The surface covered by the binder combined an exposed β-strand, the loop that follows it and the face of a neighboring helix, with hydrophobic side chains between strand and helix and charged ones around them. It belonged to an Lrp/AsnC family transcriptional regulator from Pseudomonadota.

Target sequence: MNDIDRKIIALLRDNARLPISELAKKTGVSRVTLQKRIRLLESSGEIAGYTVRLKPQQDDRIRAWMSIAVEGNKAAAIIQDLRGEPAIATLHTTNGRWDILVEIHCDTLGKFDSLLGRIRRIPGVANSETSILLSTRKV

The starting design was a 66-residue minibinder that met this surface with a strand, the loop preceding it and two helices.

Starting sequence: SNHGFTFVFVPEPGASYDEYIAALRELIAETEALLAEATDPDSRGRWEALWDASMAELRRVERLVA

All structures and effects described here were computed rather than measured, each effect reflecting how a predicted interface was rated. Every round made one swap in the baseline, the best design up to that point.

## Round 1: S43Y

S43Y, in the binder's second helix, was predicted to be deleterious. Ser43 had hydrogen-bonded to target Asp113, whereas the tyrosine variant could not be placed reliably on the target. A bulky ring may not fit there, but no dependable contacts were available to confirm this. Serine stayed.

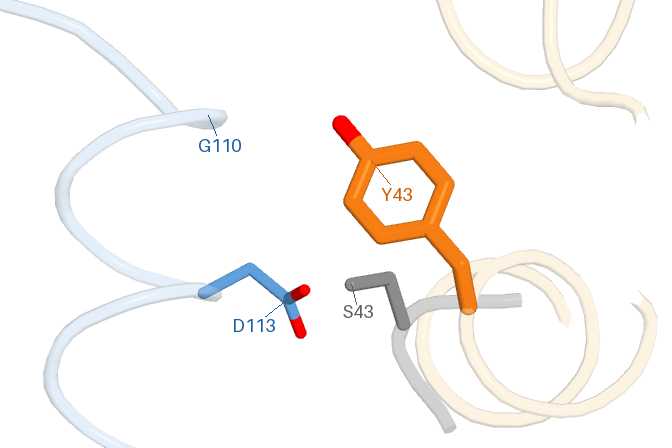
S43Y beside target Gly110 and Asp113, with the old side chain in gray, the new one in orange and target residues in blue. Throughout, dashed lines are the polar contacts of just the one model drawn; the discussion ignores those that don't recur across predictions.

## Round 2: V8R

V8R, on the binder's strand, was expected to enhance affinity and entered the baseline. Valine had offered only backbone hydrogen bonding to target Ile132. Arginine kept this, added backbone pairing with target Thr130, lay against Glu129 and Ser131, and formed a salt bridge with Glu129. The pose shifted, giving binder Phe7 and Phe9 more packing while His3 and Gly4 lost contacts.

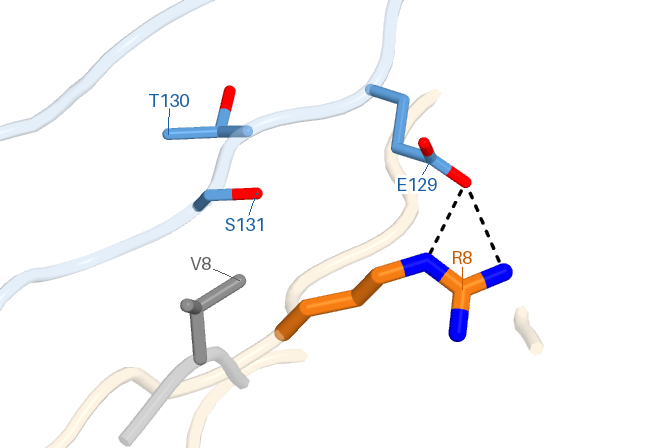
V8R with target Glu129, Thr130 and Ser131, the old binder laid onto the new pose.

## Round 3: R8N

R8N was disfavored by the calculation, so arginine remained. Asparagine hydrogen-bonded to target Ser131 but gave up arginine's packing, salt bridge and backbone pairing. The pose shifted again, reversing the neighboring changes of the previous round. Like valine, asparagine was probably too short to lie across the target strand.

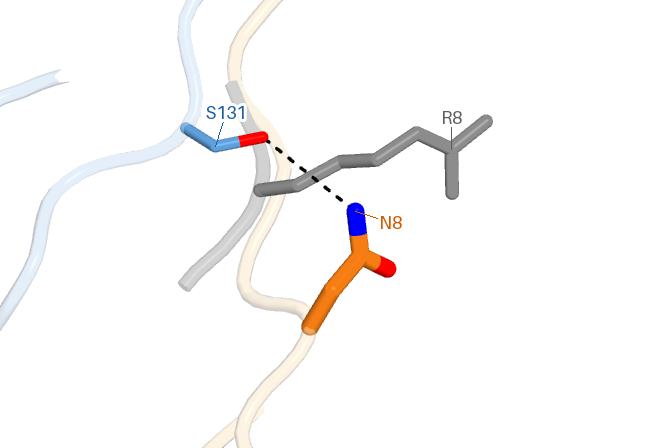
R8N with target Ser131, the old binder superimposed on the new pose.

## Round 4: L34I

L34I, in the binder's first helix, was predicted to be neutral and was not kept. Both isomers rested against target Leu109, suggesting that this contact tolerated different branching. An added contact between binder Arg46 and target Gly117 brought no evident benefit.

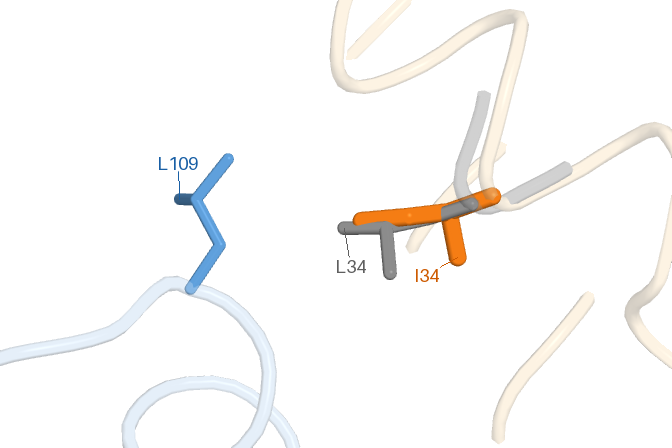
L34I next to target Leu109.

## Round 5: L24Y

L24Y, also in the first helix, gave a large predicted loss and was discarded. Leu24 had nestled against target Leu134, and with tyrosine no trustworthy pose emerged. The larger, hydroxyl-bearing ring may have crowded the interface or disturbed the binder's own fold.

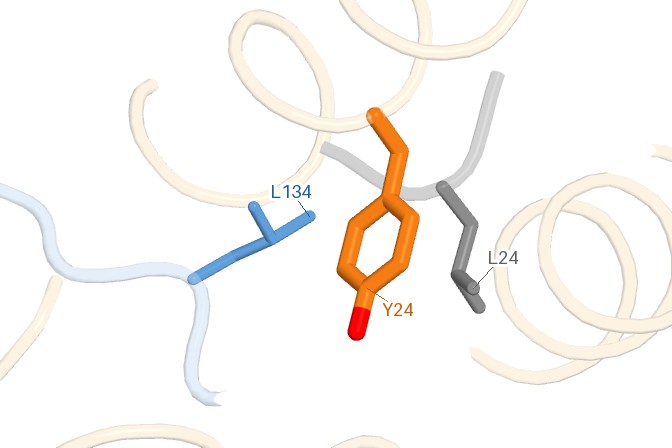
L24Y next to target Leu134.

## Round 6: F7I

F7I, on the binder's strand, was expected to reduce affinity. Phenylalanine had spanned the target's helix and strand, touching Leu116, Thr130 and Ile132, while isoleucine reached only Ile132. Binder Arg46 gained packing against target Asp113, but apparently could not make up for the ring's reach. Phe7 was retained.

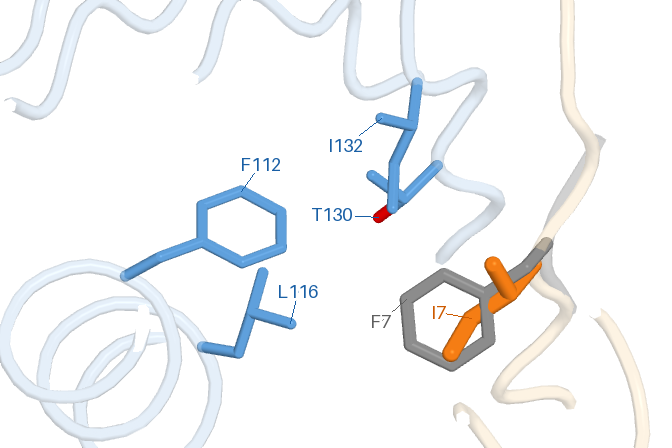
F7I among target Phe112, Leu116, Thr130 and Ile132.

## Round 7: F5W

F5W, in the loop before the binder's strand, produced a large predicted gain and was carried forward. Both rings lay against target Leu116 and Arg120, so no new partner explained the effect. The broader indole plausibly covered the leucine and the long arginine side chain more fully.

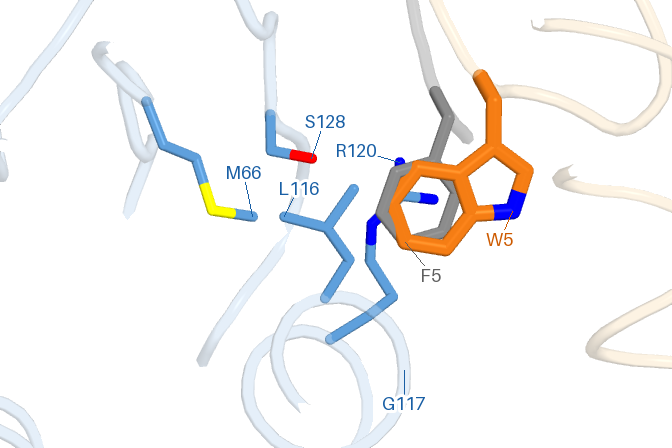
F5W among target Met66, Leu116, Gly117, Arg120 and Ser128.

## Round 8: A22R

A22R, in the first helix, was expected neither to help nor to hurt. Neither side chain made a lasting contact with the target, consistent with a position outside the interface. The baseline kept alanine.

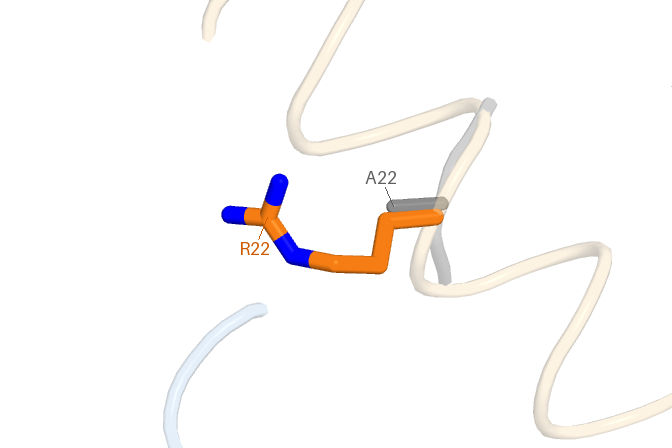
A22R, with no target residue near enough to be drawn.

## Round 9: Y20Q

Y20Q, in the same helix, was favored by the calculation and joined the baseline. Tyrosine had leaned on target Leu134, which glutamine only grazed. However, binder Ala23 now met that leucine, and binder Glu12 packed against target Leu133. Removing the ring may have let these other residues settle closer.

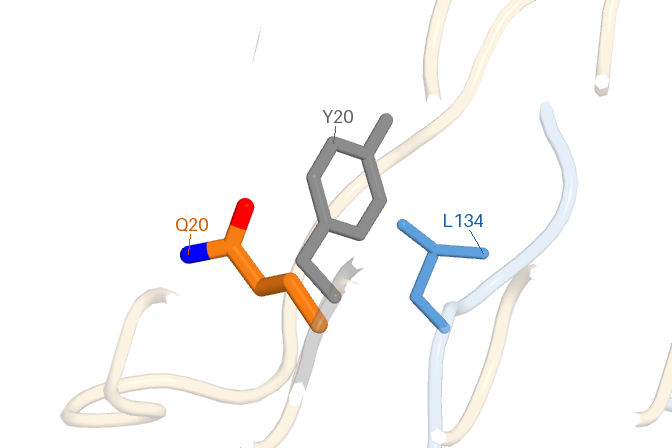
Y20Q beside target Leu134.

## Round 10: E12D

E12D, in the loop after the binder's strand, was expected to hurt and was dropped. Aspartate preserved the backbone hydrogen bonding to target Leu134 and the contact with Ser135, but no longer reached Leu133. Since the charge was unchanged, glutamate's extra methylene probably made the difference.

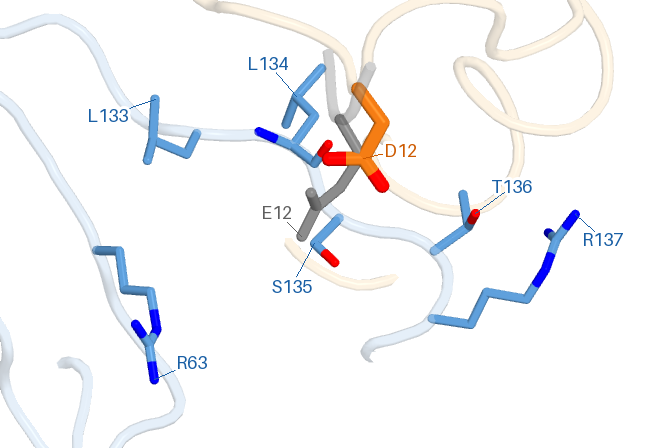
E12D with target Arg63, Leu133, Leu134, Ser135, Thr136 and Arg137.

## Round 11: W47N

W47N, in the second helix, was predicted to be beneficial and was adopted. Tryptophan had pressed against target Asp113, whereas asparagine hydrogen-bonded to it, and a small polar donor likely suited the carboxylate better. Binder Leu34 and Arg46 gained contacts with target Gly110 and Leu116, respectively. Arg46 also no longer sat near the like charge of target Arg121, although binder Glu30 lost its packing against target Leu109.

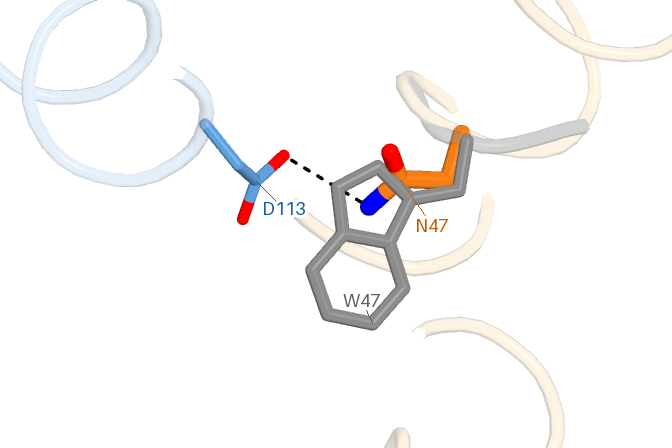
W47N beside target Asp113.

## Round 12: V10A

V10A, on the binder's strand, brought a predicted loss, and valine stayed. The contacts did not explain it: backbone pairing with target Ile132 and Leu134 persisted, and binder Glu26 even gained a salt bridge to target Arg61. Valine's greater preference for β-structure may have steadied the strand.

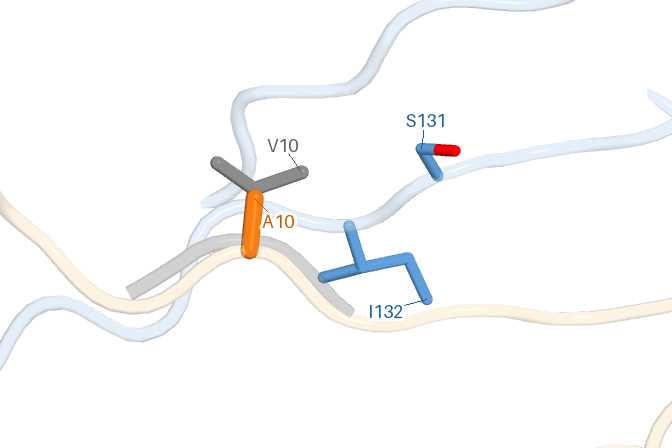
V10A with target Ser131 and Ile132.

## Round 13: T6Y

T6Y, just before the binder's strand, left predicted affinity about the same and was not adopted. Both residues touched target Glu129 and paired with the backbone of Thr130, an interaction that seemed to ask little of the side chain.

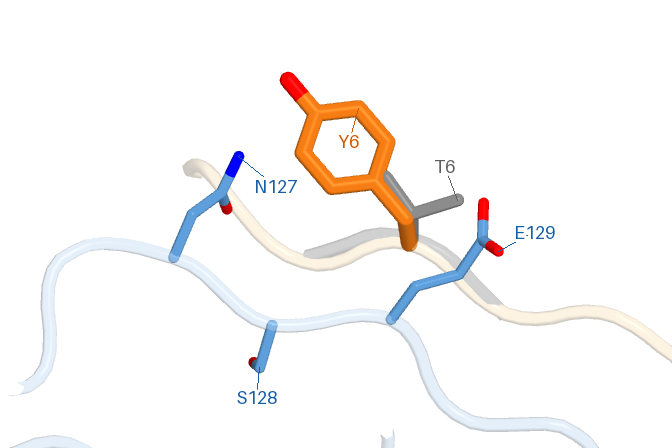
T6Y with target Asn127, Ser128 and Glu129.

## Round 14: R8Y

R8Y was neither favored nor disfavored by the calculation, so the baseline kept arginine. Tyrosine lost the salt bridge but retained the backbone pairing and still covered target Glu129 and Ser131, while binder Val10 gained contact with target Leu133. Taken with valine and asparagine, this suggested that size mattered more than charge at position 8.

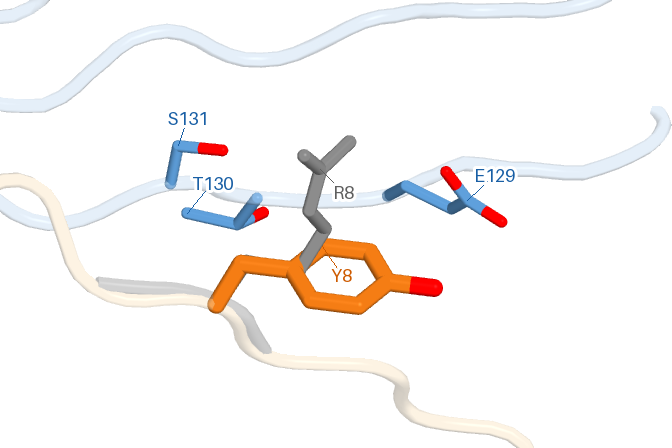
R8Y with target Glu129, Thr130 and Ser131.

## Round 15: L34R

L34R yielded no clear predicted change and was set aside. Like leucine, arginine lay against target Leu109 and Gly110, and it added a salt bridge to Asp113. Any benefit may have been offset at binder Arg46, which lost contact with target Leu116 and came near the positive charge of target Arg121.

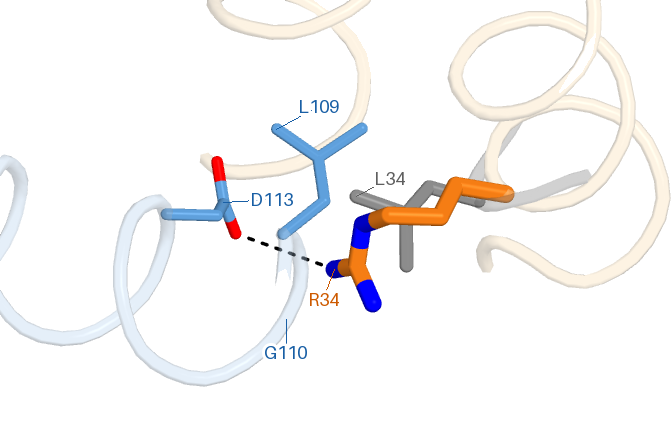
L34R with target Leu109, Gly110 and Asp113.

## Round 16: E26N

E26N, in the first helix, was predicted to be neutral. Glutamate had only brushed target Ser135 and Thr136, so there was probably little to lose when asparagine made no stable contact. The baseline was unchanged.

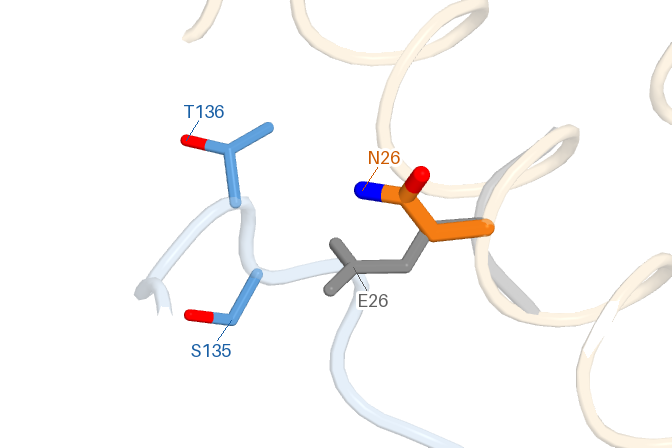
E26N near target Ser135 and Thr136.

## The resulting design and the target's preferences

The best design was the baseline set in round 11, carrying F5W, V8R, Y20Q and W47N. It represented a large predicted gain over the start, and its interface was modelled with confidence.

Final sequence: SNHGWTFRFVPEPGASYDEQIAALRELIAETEALLAEATDPDSRGRNEALWDASMAELRRVERLVA

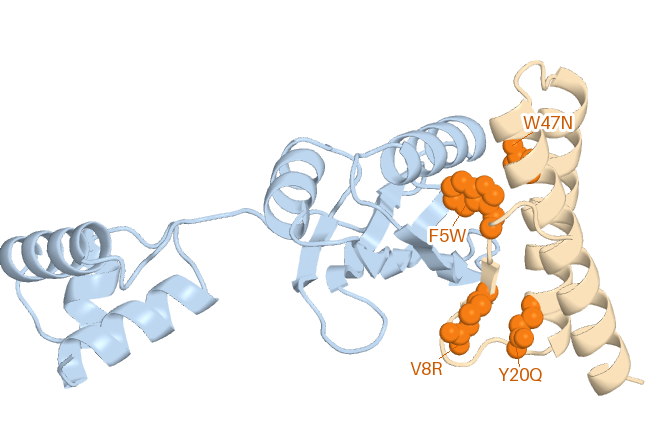
The final complex, with the target in pale blue, the binder in pale orange and side chains that differ from the start as orange spheres.

The predictions favored a binder whose backbone, from position 6 to 12, paired with target Thr130, Ile132 and Leu134. In and around this stretch they preferred tryptophan at 5, against target Leu116 and Arg120, and phenylalanine at 7, bridging the target's helix and strand. They also favored a large side chain at 8, either arginine or tyrosine, along with valine at 10 and glutamate at 12. Smaller residues fared worse at each of these five positions.

On the binder's helices, the calculation favored more modest side chains: glutamine at 20 and leucine at 24 near target Leu134, and small hydrogen-bond donors at 43 and 47 facing target Asp113. Binder Leu27 supplied hydrophobic packing, and Glu30, Asp42 and Arg46 formed salt bridges, though none of these was varied. Positions 6, 22, 26 and 34 tolerated the swaps tried. The predictions thus argued against trimming the key side chains along the strand, and against bulky aromatic rings at helix positions 20, 24, 43 and 47.